# Refining a helical minibinder against a LuxR family regulator

The target was a LuxR family transcriptional regulator from Christensenella, possibly a single domain of it.

Target sequence: MDSQKKKELIAGYKERKISGGVYMITNTKTGMRLLAAETNLEGSKNKFDFCIKTNLCSYPKLQEEWKRYGAQAFTFEVLDEIEKKDAQTLSSFQEDLEGLLSLRRAQYPQSSLY

Starting binder sequence: PEEIFRMFKAIEEMALQMILEIARRLRRAFRRSGGEESDRRFQARIKALAKILQDLKRALERARRRARRNQ

Computed backbone of the complex, before any changes:
């Protein structure tokens, strides 16, 4: 790898920002919702897309209804996106995500949550 | 215009950070005491915080729409 190409790869990597947050997967046939908080929303979306593409559900709480209603019943939505600050520890960031998740879960009937 | 929009977004973000700090402190207090009754009190307080945040977001959105109309 030449020096210019290496510098471009490093610059691209350094410009990526890790955005965490809360996402929601909805079963559109039943109205049931899975809410989760993750440190990397891009990874969360990629996992969901892979489950759709392969029709292989890797969310334990969804597996029974995935079989019953099919992959096409499910949608993915980001509810909150926050960036970790440089001065913030990973542990502190995870606490913020747990707070966000708790706040979001409180907005929905508990009977509609997986 | 855009300046007013940015001001309302900044206020919303500040409020979220304050609420997350409160939630963090409530969770730490819950972990120290533990138990079923402590969990119910924690969940009730989280629910109250969620309502406050939602009401604030709605009030800020209404204020933003009013400011846009007066342009």

The site lay along a target helix that included E95 to Q107, beside a strand (L79 to I82) and the loop following it. From helix 1 of the 71-residue binder, I19 rested on target L103, and L20 on target D96, G99 and L100. Binder R24 and R28 formed salt bridges with target D96 and E95, respectively, and R27 hydrogen-bonded to target S102. From helix 2, I46, A50 and Q54 met target S102, L103 and Q107, while K57 sat near the like-charged target R104.

All structures and outcomes described here were computed rather than measured. Each mutant was made from, and compared with, the best design so far, called the working design.

## 1. Mutant L49E

The replacement modeled here was L49E, in helix 2, and it appeared to impair binding. Leucine had only grazed target L103, but with glutamate the binder could not be placed reliably. A charge was probably unwelcome beside that nonpolar side chain, and L49 stayed.

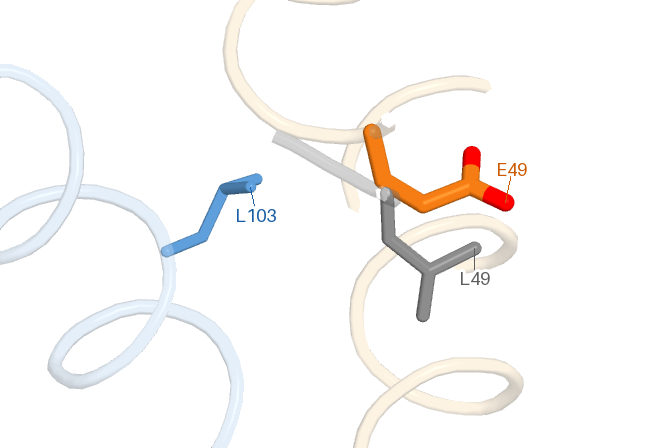
L49E beside target L103, with the old side chain gray, the new one orange and target residues blue. Each close-up shows one of several predicted models, with close polar atoms joined by dashes; only those that persist from model to model count as bonds in the text.

## 2. Mutant I19L/R28I

Predicted binding after I19L and R28I, both in helix 1, was weaker. I19 had lain against target L103 and R28 had paired with target E95, whereas the mutant had no dependable pose. Either the altered shape or the lost charge could have been responsible, and neither replacement was kept.

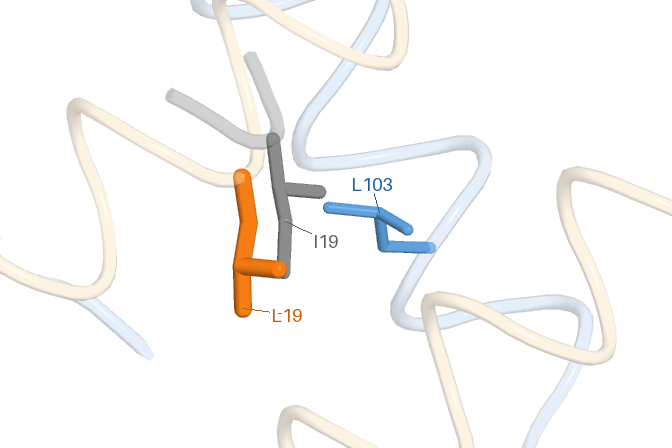
I19L beside target L103.

## 3. Mutant A23Y

The A23Y mutant was predicted to gain a great deal of affinity. Alanine at this helix 1 position had made no steady contact, but tyrosine lay against target G99. Glycine leaves an open patch on a helix, which the broad ring plausibly covered.

The binder also shifted. Hydrogen bonds formed from the A50 backbone to target Q107 and from K57 to the backbone of target L79, while I19, L20 and I46 left target L103, G99 and S102, respectively. This mutant became the working design.

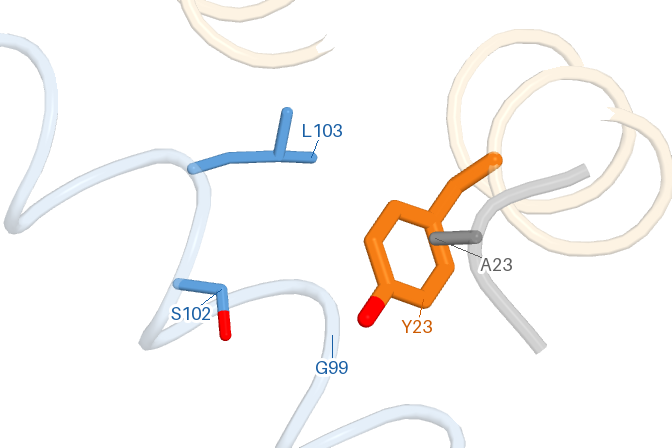
A23Y with target G99, S102 and L103.

## 4. Mutant R6W

When modeled, R6W appeared to leave binding essentially unaffected. Arginine, early in helix 1, had no regular partner, whereas tryptophan leaned on target I10, Y13 and K14. Binder E12 also came near the like-charged target D80, perhaps offsetting the added packing. R6 was retained.

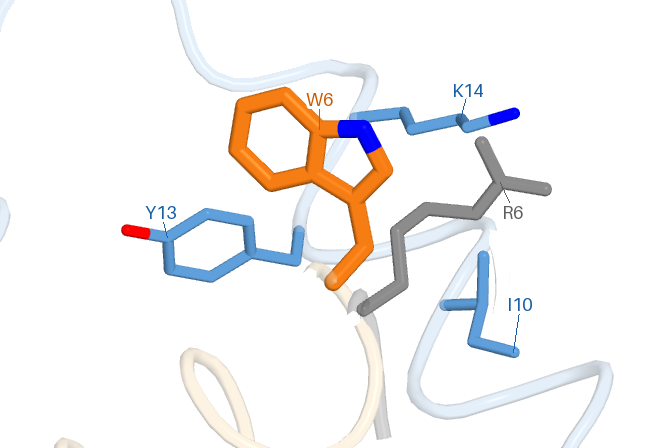
R6W with target I10, Y13 and K14, the old binder overlaid on the new pose.

## 5. Mutant E13Q

Computed binding after E13Q was stronger. This helix 1 residue exchanged a salt bridge with target K85 for a hydrogen bond to the backbone of target E81. A neutral amide, which can donate hydrogen bonds as well as accept them, probably suited this acidic stretch better than a carboxylate. E13Q joined the working design.

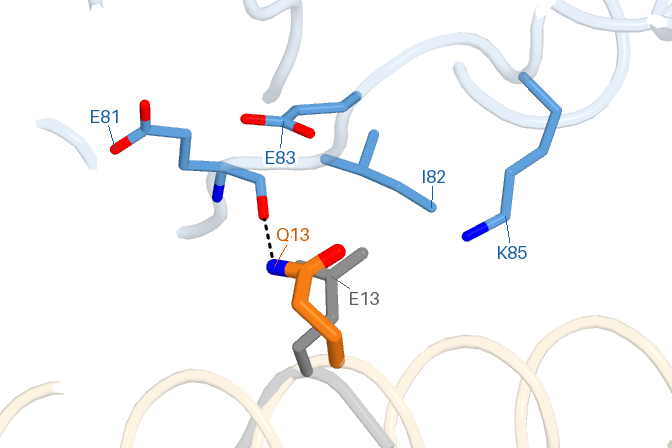
E13Q with target E81, I82, E83 and K85.

## 6. Mutant L16A

The L16A mutant was predicted to lose affinity. From helix 1, leucine had brushed target D80, E81 and L100, while alanine merely grazed target I82. Although contacts formed elsewhere, the hydrogen bonds from Q13 to target E81 and from A50 to target Q107 disappeared. Leucine's bulk may have helped seat the binder, and it was kept.

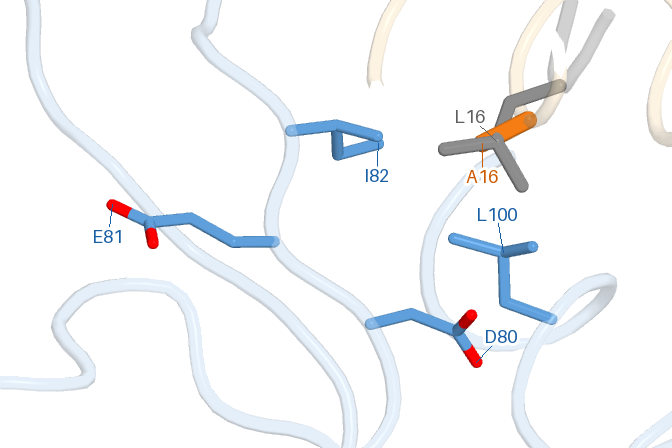
L16A with target D80, E81, I82 and L100.

## 7. Mutant K9Y/R31A

K9Y and R31A, both in helix 1, were modeled together and appeared to enhance binding. K9 had formed a salt bridge with target E81. Tyrosine instead lay against target E83 and hydrogen-bonded to it, and binder Q13 gained a bond to that residue's backbone.

Position 31 had no steady contact before or after, so the contacts pointed toward the tyrosine, but neither replacement was tested alone. Both were carried forward.

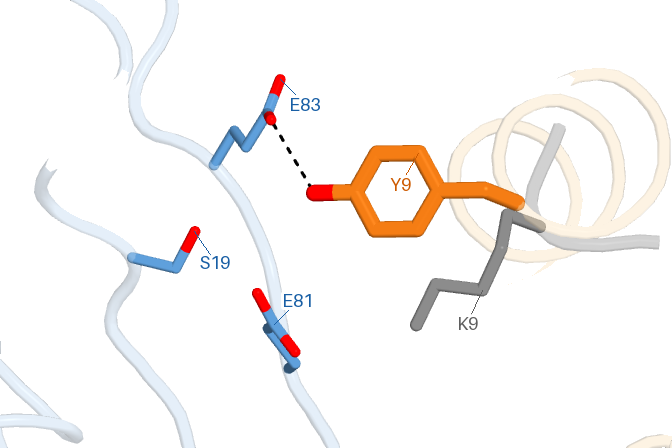
K9Y with target S19, E81 and E83.

## 8. Mutant L16K/L20F

Predicted binding after L16K and L20F was far weaker. L16 had rested on target D80 and I82, and L20 on target D96 and L100, but the mutant found no convincing pose. A new charge, a bulkier ring or both may have disrupted this packing. The leucines stayed.

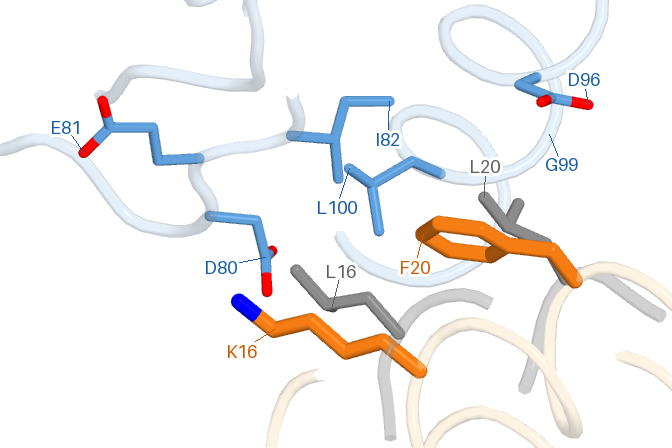
L16K and L20F with target D80, E81, I82, D96, G99 and L100.

## 9. Mutant L16R

The L16R mutant was expected to lose affinity. Arginine preserved leucine's packing against target D80 and I82, reached L100, and added a salt bridge to D80 and a hydrogen bond to the E81 backbone. However, it sat near the positive target R104, and binder Y9 and Q13 lost their hold on target E83. These costs apparently outweighed the gains, and the replacement was dropped.

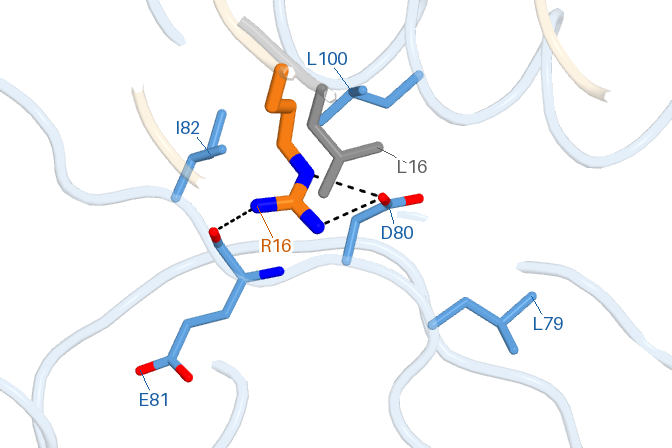
L16R with target L79, D80, E81, I82 and L100.

## 10. Mutant Q17R

Modeling Q17R, in helix 1, suggested little effect on binding. Glutamine had skimmed target I82, E83 and K85, whereas arginine pressed against I82 and K85 and hydrogen-bonded to the E83 backbone. Repulsion from target K85 may have canceled the benefit, and Q17 remained.

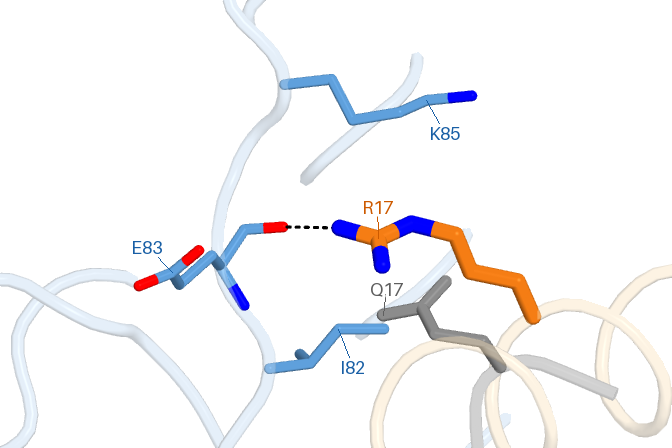
Q17R with target I82, E83 and K85.

## 11. Mutant Q54A

Computed binding after Q54A was about the same. Both glutamine and alanine at this helix 2 position touched target Q107 only lightly, suggesting that the amide contributed little. The working design was unchanged.

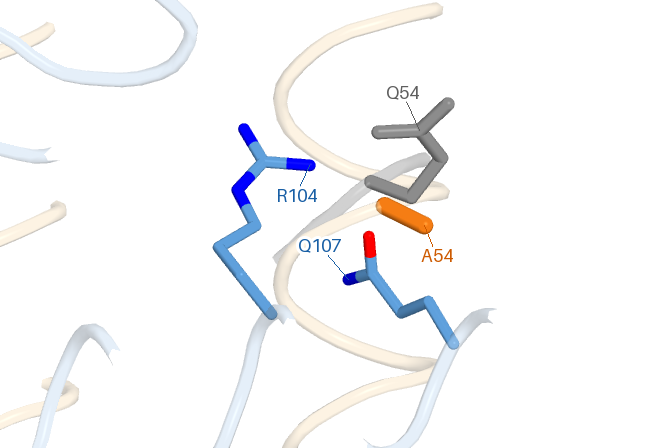
Q54A with target R104 and Q107.

## 12. Mutant E3A

The E3A mutant was predicted to keep roughly the affinity of the working design. Neither side chain, near the start of helix 1, engaged the target consistently, and the replacement was not adopted.

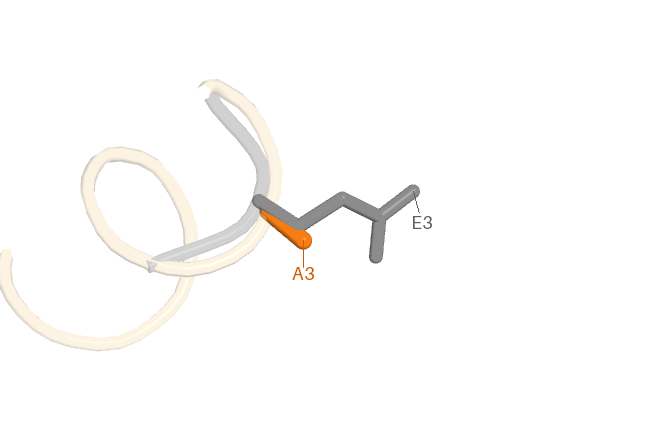
E3A, with the old binder overlaid on the new pose and no target residue near enough to draw.

## 13. Mutant Q54A/K57T

Modeled as a pair, Q54A and K57T appeared to leave binding much as it was. K57 had bonded to the backbone of target L79 and formed a salt bridge with D80, while lying near R104. Threonine instead hydrogen-bonded to target R104, and A54 settled against target Q107 as A50 lost its packing there. Losses and gains seemed to balance, and neither replacement was kept.

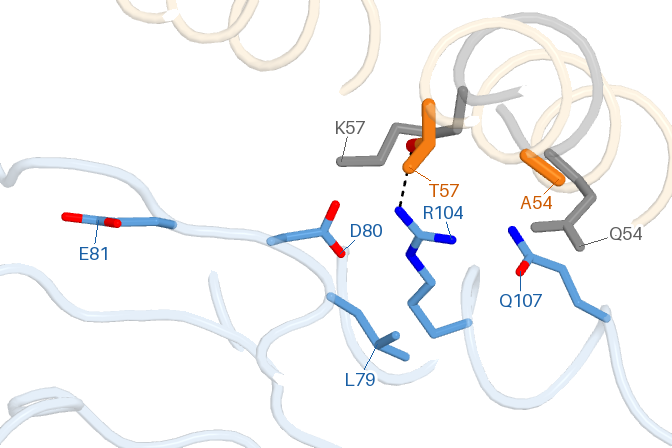
Q54A and K57T with target L79, D80, E81, R104 and Q107.

## 14. Mutant K57T

Predicted binding after K57T alone was about the same. Threonine gave up lysine's bonds to target L79 and D80 and only brushed D80 and R104. Binder L53 gained packing against target L103, possibly in compensation, although other packing was lost. K57 stayed.

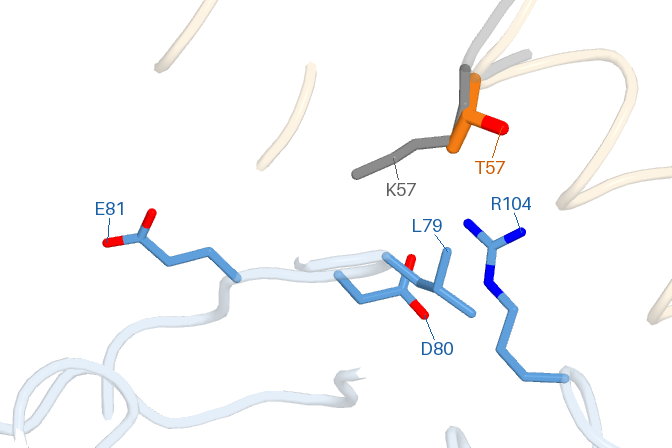
K57T with target L79, D80, E81 and R104.

## 15. Mutant L49I/L53T

The mutant carrying L49I and L53T, both in helix 2, was predicted to lose a great deal of affinity. Isoleucine maintained the contact of L49 with target L103. L53 had lain along target R104, but the shorter, polar threonine only grazed Q107. Lost packing at position 53 was a plausible cause, though the altered branching at 49 could not be excluded. Both replacements were discarded.

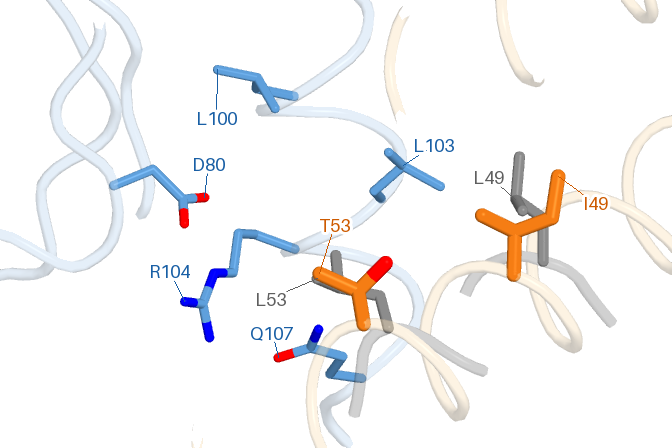
L49I and L53T with target D80, L100, L103, R104 and Q107.

## 16. Mutant K57Q

In the model, K57Q appeared to impair binding. Glutamine hydrogen-bonded to target D80 and R104, in place of lysine's salt bridge to D80 and bond to the L79 backbone. Threonine had surrendered the same interactions without penalty, so the contacts did not explain this result. Lysine was retained.

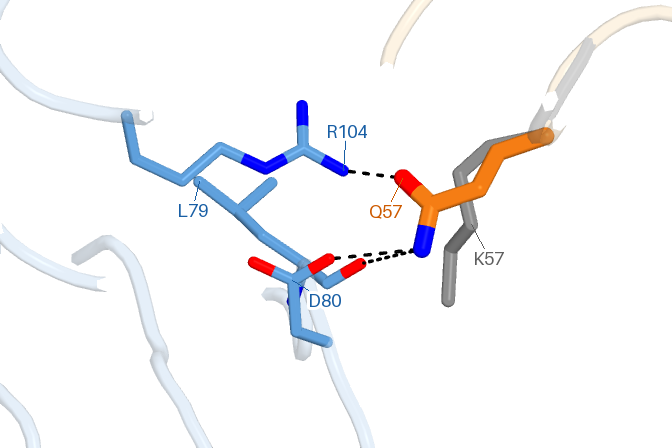
K57Q with target L79, D80 and R104, the old binder overlaid on the new pose.

## 17. Mutant M14R

Computed binding after M14R was essentially unchanged. Neither residue at this helix 1 position had a lasting target contact, so the added charge probably had little to act on. M14 remained.

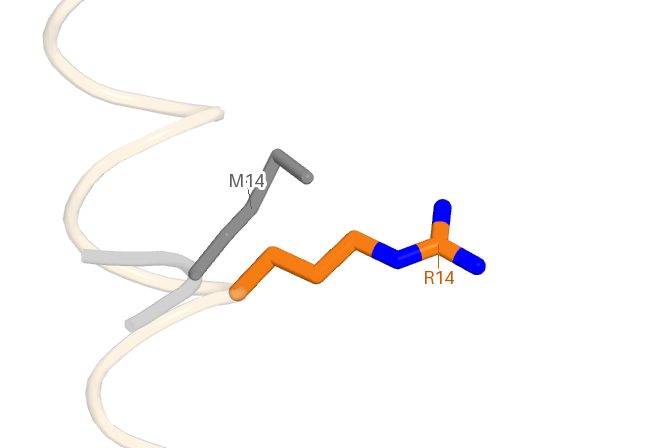
M14R, with no target residue close enough to show.

## 18. Mutant E21A

The E21A mutant was expected to retain about the same affinity. This helix 1 position had no steady partner in either form. Binder Y9 picked up a contact with target Y13, to no evident benefit, and E21 was kept.

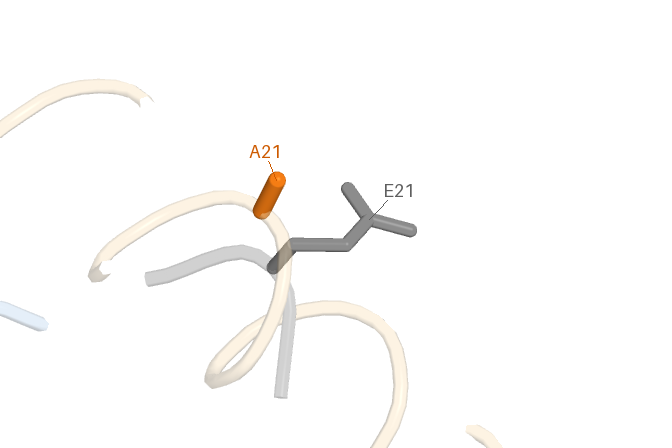
E21A, with no target residue within drawing distance.

## 19. Mutant K47I

The replacement modeled here was K47I, and binding appeared largely unaffected. Lysine and isoleucine alike just reached target A106 from helix 2, suggesting a peripheral position. The working design stood.

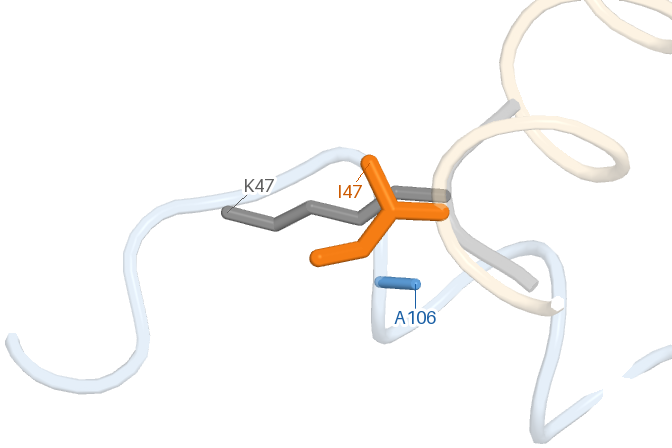
K47I beside target A106.

## The resulting design and what the target favored

The best design carried K9Y, E13Q, A23Y and R31A. It had a confidently modeled interface and was predicted to bind far better than the starting binder.

Final sequence: PEEIFRMFYAIEQMALQMILEIYRRLRRAFARSGGEESDRRFQARIKALAKILQDLKRALERARRRARRNQ

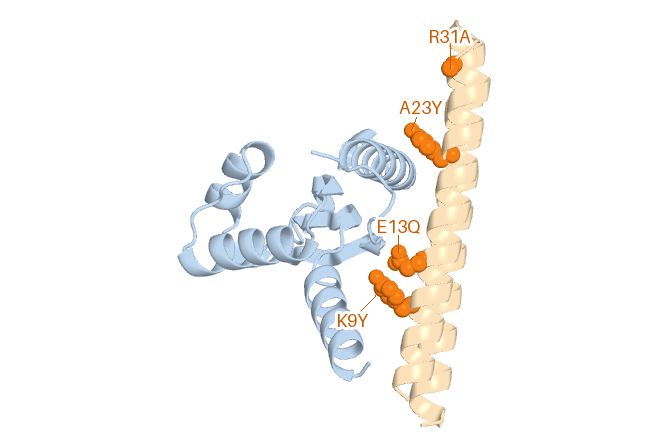
The whole final complex, with the target pale blue, the binder pale orange and side chains that differ from the start as orange spheres.

The predictions favored tyrosine at binder position 23, the largest gain, where it covered target G99, S102 and L103. Along the target's acidic strand and loop, they favored neutral hydrogen-bonding groups: Q13 against the backbone of target E81 and E83, and probably Y9, tested only with R31A, against E83.

Nonpolar side chains made up much of the remaining interface. L16 met target D80 and I82, L20 met target D96 and L100, and L53 lay along target R104, while I46, L49 and A50 gathered around target L103. Binder R24 and K57 supplied salt bridges to target D96 and D80, although R24 was never varied and threonine served about equally at 57.

The predictions argued against alanine or arginine at 16, glutamate at 49 and glutamine at 57. They also disfavored the pair I19L/R28I in the starting binder and, strongly, L16K/L20F and L49I/L53T. Replacements at 3, 6, 14, 17, 21, 47 and 54 made little difference, even when they added contacts. Overall, the favored binder kept its interface leucines, set an aromatic ring over the target's glycine and offered neutral hydrogen bonds to the neighboring strand and loop.